User: The target is a DUF2750 domain-containing protein from the Bacteroidota/Chlorobiota group: MEKDIIDWLNNIEQQDGTPPDTVVAFNLGLMESDQGYMMYFVGAFEYSEDDDDWACIEPPSKPYRYFRLPDKVQNESWEAILDLCINTLSVLENDGSLNTTLIKNAKAITTGFDEGELIKIR
The starting design is a 70-residue minibinder: MSWKERTKERFRENLEKLFEEGKIKDIKLMEEAIAVANALLDELGDSFSEERIEALRQIRKLYYKFKKAR

A model of the two together, with the target as the first chain:
């Protein structure tokens, strides 16, 4: 799953170009649909620890901003999916892999389900 | 169980956790928020849509109000 996330983020940059310096935070949000568990990508011009509204500024309409989690994890509980995503993204942050992607200069990087807490990775 | 029912369960469980942690004092307000979220989800179709994204954004705002409420 680690390589798939890096490939996904690099494809977003290939499609959208490098984010302007005014984009300071990214939410790699989690959602569920009839397609299964998905991660989505949102950039923001501001970040607040007191208000999650910054993560909802621009709803992602482009299909390439969504990453469907691998089939092998799709039968897990949502708690297991959250833990897996936190751990995977934390590994990629700690080993420097996220610094090879379009989110390298972010002040904050979060994940989490929309109906729950945002979890800070960076 | 459908994705809508799982989403309803996640929201309830996350709010109940806040209640157990003492961050929610008014259980009636908690149940009212759950009812609003359930109604928003019940209005959605089964397919991925922009309306689904907006509904989940509203649910996130409800969750955050409790996390920061005094």
């Amino acid at each position: 799953m680690e390589k798939d996330i890096i490939d996904w983020l690099n494809n977003i940059e290939q499609q959208d170009g490098t984010p302007p310096d005014t984009v300071v935070a990214f939410n790699l949000g989690l959602m569920e649909s009839d397609q299964g568990y998905m991660m989505y990508f949102v950039g923001a011009f501001e970040y607040s620890e007191d208000d999650d509204d910054w993560a909802c500024i621009e709803p992602p309409s482009k299909p390439y901003r969504y990453f469907r989690l691998p089939d092998k994890v799709q039968n897990e509980s949502w708690e297991a999916i959250l833990d897996l995503c936190i751990n995977t993204l934390s590994v990629l942050e700690n080993d420097g892999s996220l610094n090879t992607t379009l989110i390298k200069n972010a002040k904050a990087i979060t994940t989490g389900f929309d109906e729950g807490e945002l979890i800070k990775i960076r | 169980m459908s994705w809508k029912e799982r989403t309803k369960e996640r929201f309830r469980e996350n709010l109940e956790k806040l209640f157990e942690e003492g961050k929610i004092k008014d259980i009636k307000l908690m149940e009212e928020a759950i009812a609003v979220a359930n109604a928003l989800l019940d209005e959605l179709g089964d397919s991925f849509s922009e309306e689904r994204i907006e509904a989940l954004r509203q649910i996130r705002k409800l969750y955050y109000k409790f996390k920061k409420a005094r």
What is the site like?

Reply: It is strongly acidic and built largely from loops. It includes the target's stretches from M31 to Y40, D51 to P60 and G112 to L118, along with the aromatic residues Y66 and W78. Every structure and binding verdict here comes from computation, not measurement.

User: Call the best design so far the parent. How would you describe the impact of the binder mutation L56Q on binding?

Reply: Positive, according to the prediction. The starting design has no reliable placement on the target, whereas this variant settles with Q56, on helix 3, hydrogen bonding to the target's E115. An amide can donate a hydrogen bond to a carboxylate and leucine's side chain cannot, which may explain the gain. This variant becomes the parent.

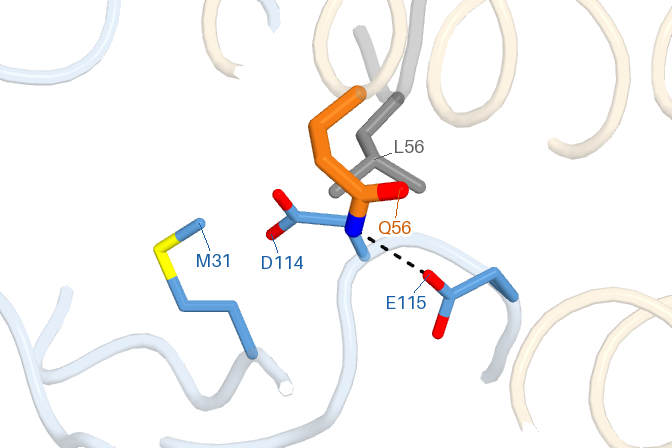
L56Q near the target's M31, D114 and E115, with the old side chain gray, the new one orange and target residues blue. Dashes in these pictures mark polar contacts in a single prediction; the text goes by what most predictions agree on, which may be fewer bonds.

User: Is the Q56K variant a stronger or weaker binder than the parent?

Reply: Weaker, as modelled. The parent's glutamine bonds to the target's E115, but with lysine the binder's position becomes uncertain. A positive charge is apparently not enough here, even beside acidic residues.

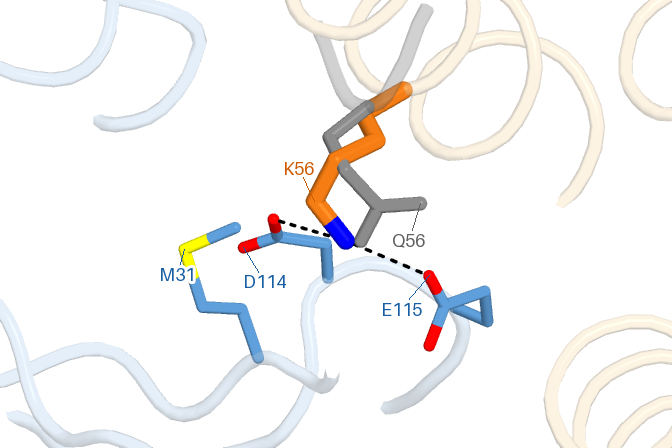
Q56K beside the target's M31, D114 and E115.

User: Can you tell me whether Q56Y damages the interface?

Reply: Yes, predicted binding suffers. Tyrosine replaces the amide that bonds to the target's E115, and no convincing complex emerges. Its rigid ring may hold the hydroxyl in the wrong place to take over that role. Q56 stays.

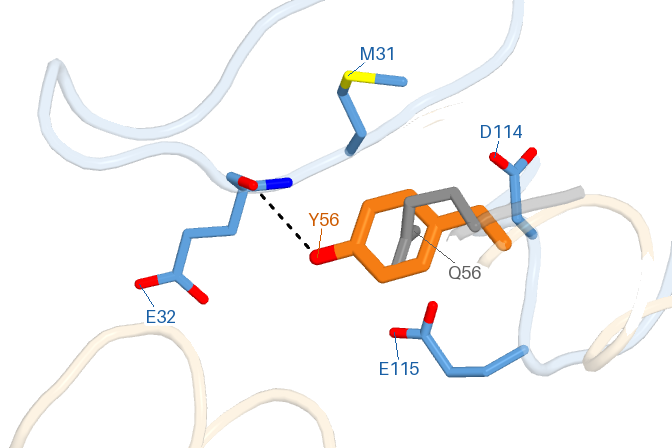
Q56Y with the target's M31, E32, D114 and E115.

User: Does R10Y favour binding or disfavour it?

Reply: It strongly disfavours it in the prediction. R10, on binder helix 1, forms salt bridges with the target's E32 and E115 while lying against W78 and F113. Tyrosine might suit those aromatic neighbours but cannot form the salt bridges, which may be why the variant finds no dependable fit.

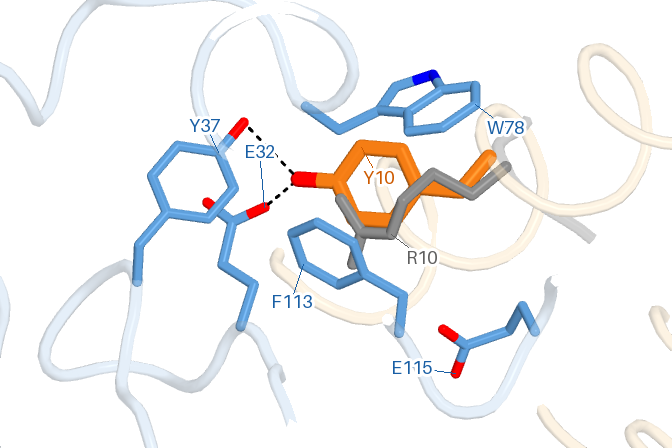
R10Y among the target's E32, W78, F113 and E115.

User: Tell me whether R6E leaves binding better or worse than in the parent.

Reply: Worse, as computed. R6, also on helix 1, rests against the target's E32. Glutamate would put one negative charge near another, a plausible reason that the binder no longer docks reliably.

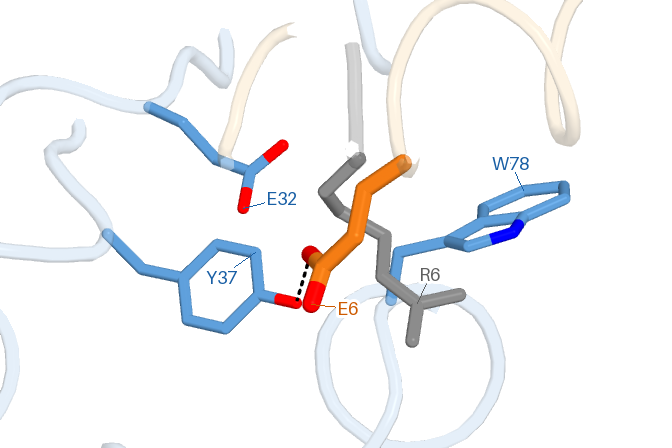
R6E near the target's E32, Y37 and W78.

User: Is the variant with both R6A and R10M worse at binding than the parent?

Reply: Yes, it is predicted to be far worse, with no clear bound arrangement. It removes both the arginine touching the target's E32 and the one bridging E32 and E115. The loss of positive charge is a likely cause, though the two mutations' shares cannot be separated.

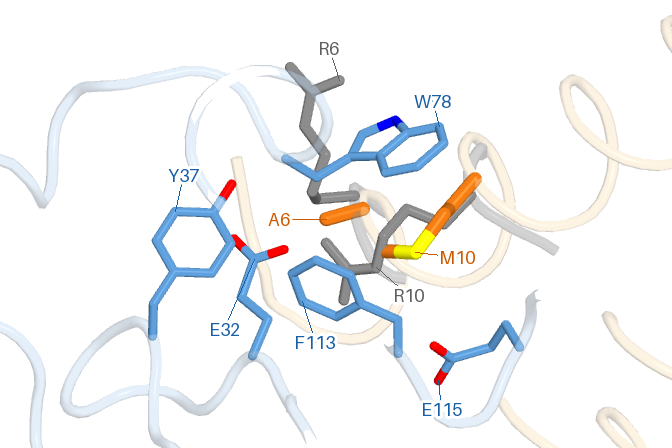
R6A and R10M with the target's E32, W78, F113 and E115.

User: How would you describe the impact of R6Y?

Reply: Strongly negative, the prediction suggests. With a ring replacing the arginine beside the target's E32, the binder cannot be placed with confidence. A large side chain with a polar tip seems insufficient at this position.

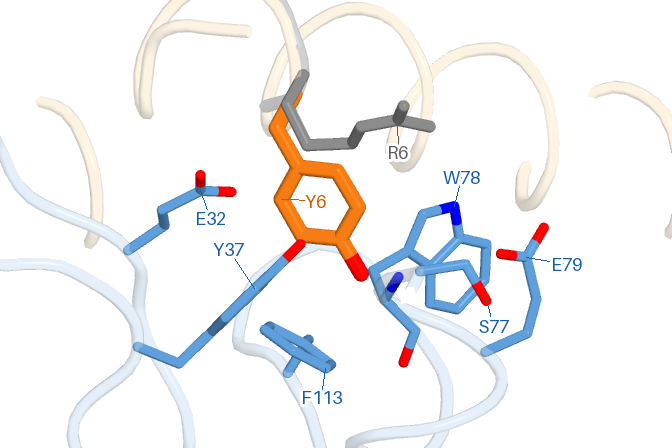
R6Y laid onto the parent's pose, near the target's E32, Y37, W78 and E79.

User: Is the variant combining R10F and D46E a stronger or weaker binder than the parent?

Reply: Much weaker, as modelled, and its docking is unresolved. Phenylalanine cannot reproduce R10's salt bridges to the target's E32 and E115. D46, in a binder loop, only grazes the target's D34, and glutamate preserves its charge. R10F is therefore the likelier cause, although this variant does not isolate it.

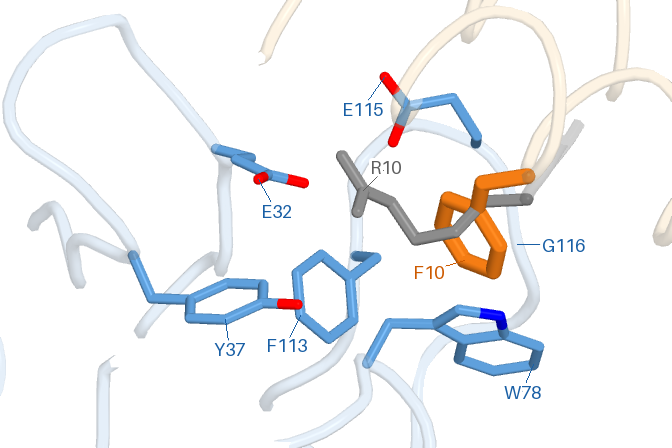
R10F among the target's E32, W78, F113 and E115.

User: Would you be able to tell me whether R6L damages the interface?

Reply: Yes, binding is expected to suffer badly, and no trustworthy placement remains. Every replacement of R6 removes a positive charge near the target's E32, so that charge probably matters. The contacts do not explain why leucine and tyrosine fare worse than glutamate. The parent keeps R6 and R10.

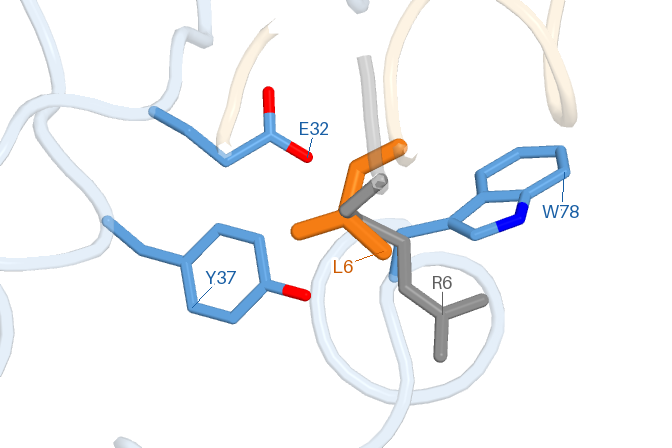
R6L beside the target's E32, Y37 and W78.

User: Does Q56R favour binding or disfavour it?

Reply: Neither, it seems from the prediction. In place of glutamine's hydrogen bond to the target's E115, arginine forms a salt bridge with D114 and lies against M31, Y40 and P59. The new contacts appear to offset the lost one. Arginine's broad, flat tip may fit here in a way that lysine's does not. The parent retains Q56.

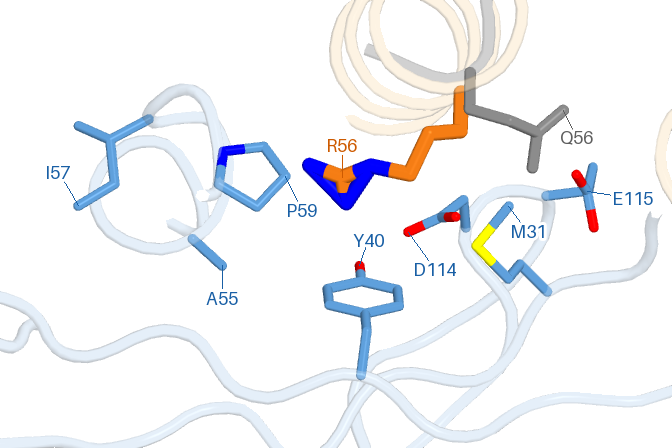
Q56R with the target's M31, Y40, P59, D114 and E115.

User: Tell me whether S47E together with R52Q leaves binding better or worse than in the parent.

Reply: Far better, as computed. The contacts at the mutated positions do not show why. Loop residue 47 just brushes the target's D34 either way, and Q52, on helix 3, keeps the arginine's contact with the target's M31 and its hydrogen bond to the E32 backbone.

The gains appear elsewhere: binder F48 now meets target M38, binder Q56 hydrogen bonds to target D114, and binder R57 rests on target P59. The pair may let the loop and helix 3 seat more closely, but neither mutation can be credited alone. Both join L56Q in the new parent.

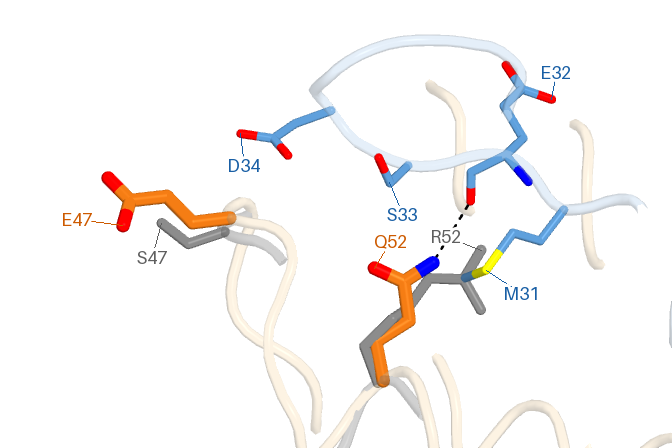
S47E and R52Q near the target's M31, E32, S33 and D34.

User: Is the K61Y variant worse at binding than the parent?

Reply: No, they are predicted to be comparable. Lysine and tyrosine at this helix 3 position both touch the target's C56, so that contact does not seem to need a charge. Binder E54 also comes near the similarly charged target E58, with no evident net cost. K61 stays.

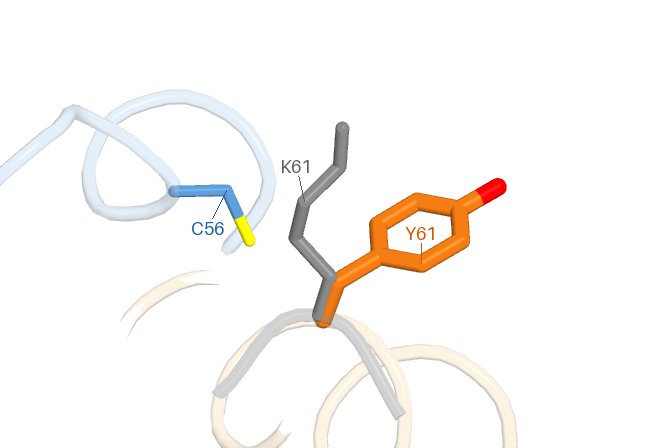
K61Y beside the target's C56.

User: How would you describe the impact of I53V on binding?

Reply: Negligible, going by the model. I53, on helix 3, sits against the target's P59 and Y66, while the shorter valine reaches only P59. Nearby, binder Q56 gains contact with target M31, and binder R57 leaves target E58 and hydrogen bonds to the C56 backbone. These small shifts may cancel out. The parent keeps I53.

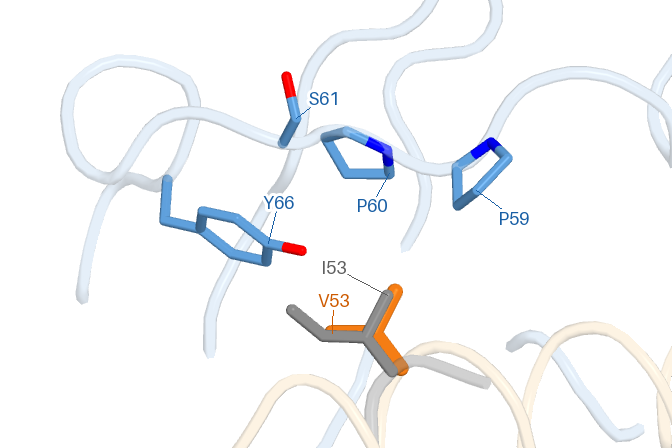
I53V near the target's P59, P60 and Y66.

User: Is the variant with I53M and Y63T a stronger or weaker binder than the parent?

Reply: Weaker, by prediction. Methionine preserves the contacts with the target's P59 and Y66. Further along helix 3, however, Y63 lies across the target's E115, G116 and E117, and the small threonine makes no lasting contact.

Other binder contacts go too: Q56's hydrogen bond to target E115, R60's packing against target L118, and K67's salt bridge to target E117. New contacts from binder R10 to target E115 and from binder R57 to the target's C56 backbone do not compensate. Losing the ring plausibly loosens the hold on the target's loop, though Y63T is not tested alone. Neither mutation is kept.

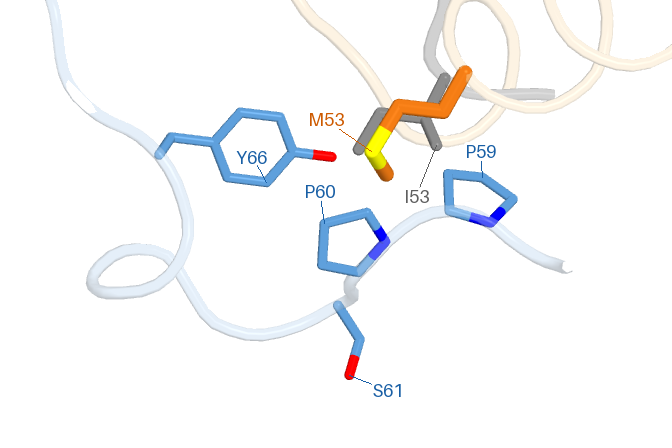
I53M near the target's P59, P60 and Y66.

User: Can you tell me whether N14L damages the interface?

Reply: Yes, modelled binding drops sharply. N14, on helix 1, nestles against the target's E115 and G116 and hydrogen bonds to the E115 backbone. With leucine, the binder has no settled position. Leucine is roughly similar in shape but has no polar tip, so the missing hydrogen bond is a likely reason. N14 stays.

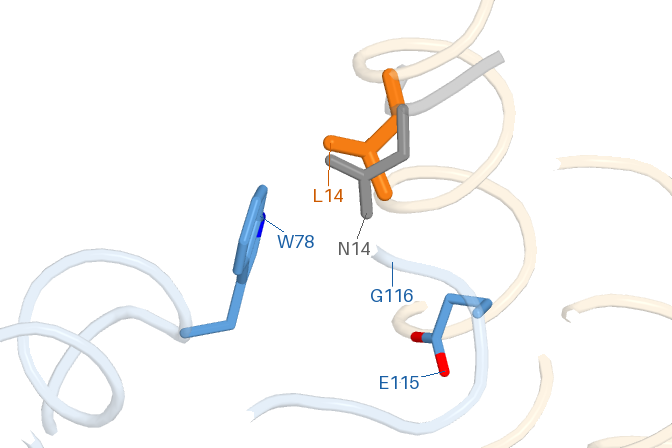
N14L with the target's W78, E115 and G116.

User: Does Y64A favour binding or disfavour it?

Reply: It favours it, the prediction indicates. Y64, late in helix 3, hydrogen bonds to the target's D51 and presses against D51, D52 and D53. Alanine touches only D52, but binder K67 now also reaches D52, binder K68 forms a salt bridge with target D53, and binder R57 hydrogen bonds to the target's C56 backbone. Removing the ring may give the lysines access to this acidic patch. The mutation is carried forward.

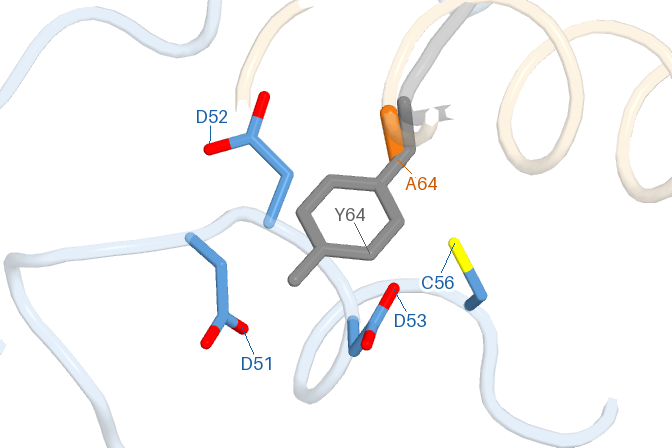
Y64A beside the target's D51, D52, D53 and C56.

User: Which design ranks best overall?

Reply: The one carrying L56Q, S47E, R52Q and Y64A, which is predicted to bind far better than the start. Its sequence is: MSWKERTKERFRENLEKLFEEGKIKDIKLMEEAIAVANALLDELGDEFSEEQIEAQRQIRKLYAKFKKAR

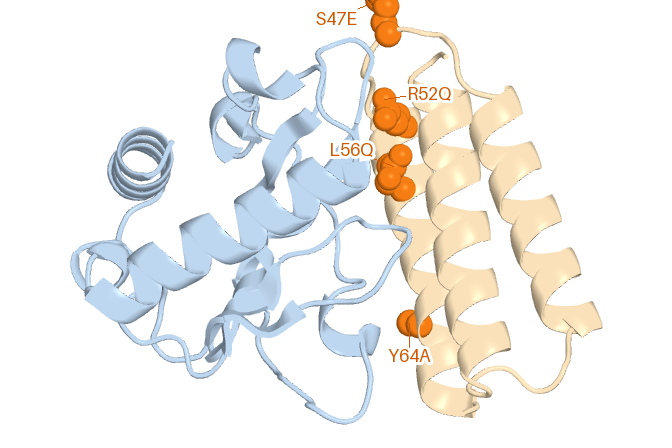
The final complex, with the target pale blue, the binder pale orange and the side chains that differ from the start as orange spheres.

User: What does this target want from a binder?

Reply: The predictions favour well-placed positive charges and hydrogen bond donors. On binder helix 1, that means arginine at position 6 beside the target's E32, arginine at 10 bridging E32 and E115, and asparagine at 14 for the E115 backbone. On helix 3, position 56 suits glutamine or arginine, while R60, K67 and K68 pair with the target's D114, E117 and D53, respectively.

Packing completes the modelled interface. Binder F48 sits against the target's M31, M38 and Y66, isoleucine or valine at 53 meets P59, and binder Y63 covers the target's E115 to E117. Alanine is preferred to tyrosine at 64, E47 and Q52 are favoured as a pair, and position 61 accepts lysine or tyrosine.

The predictions argue against acidic or hydrophobic replacements for R6, aromatic ones for R10, leucine at 14, and leucine, lysine or tyrosine at 56. Shrinking Y63 is probably also best avoided.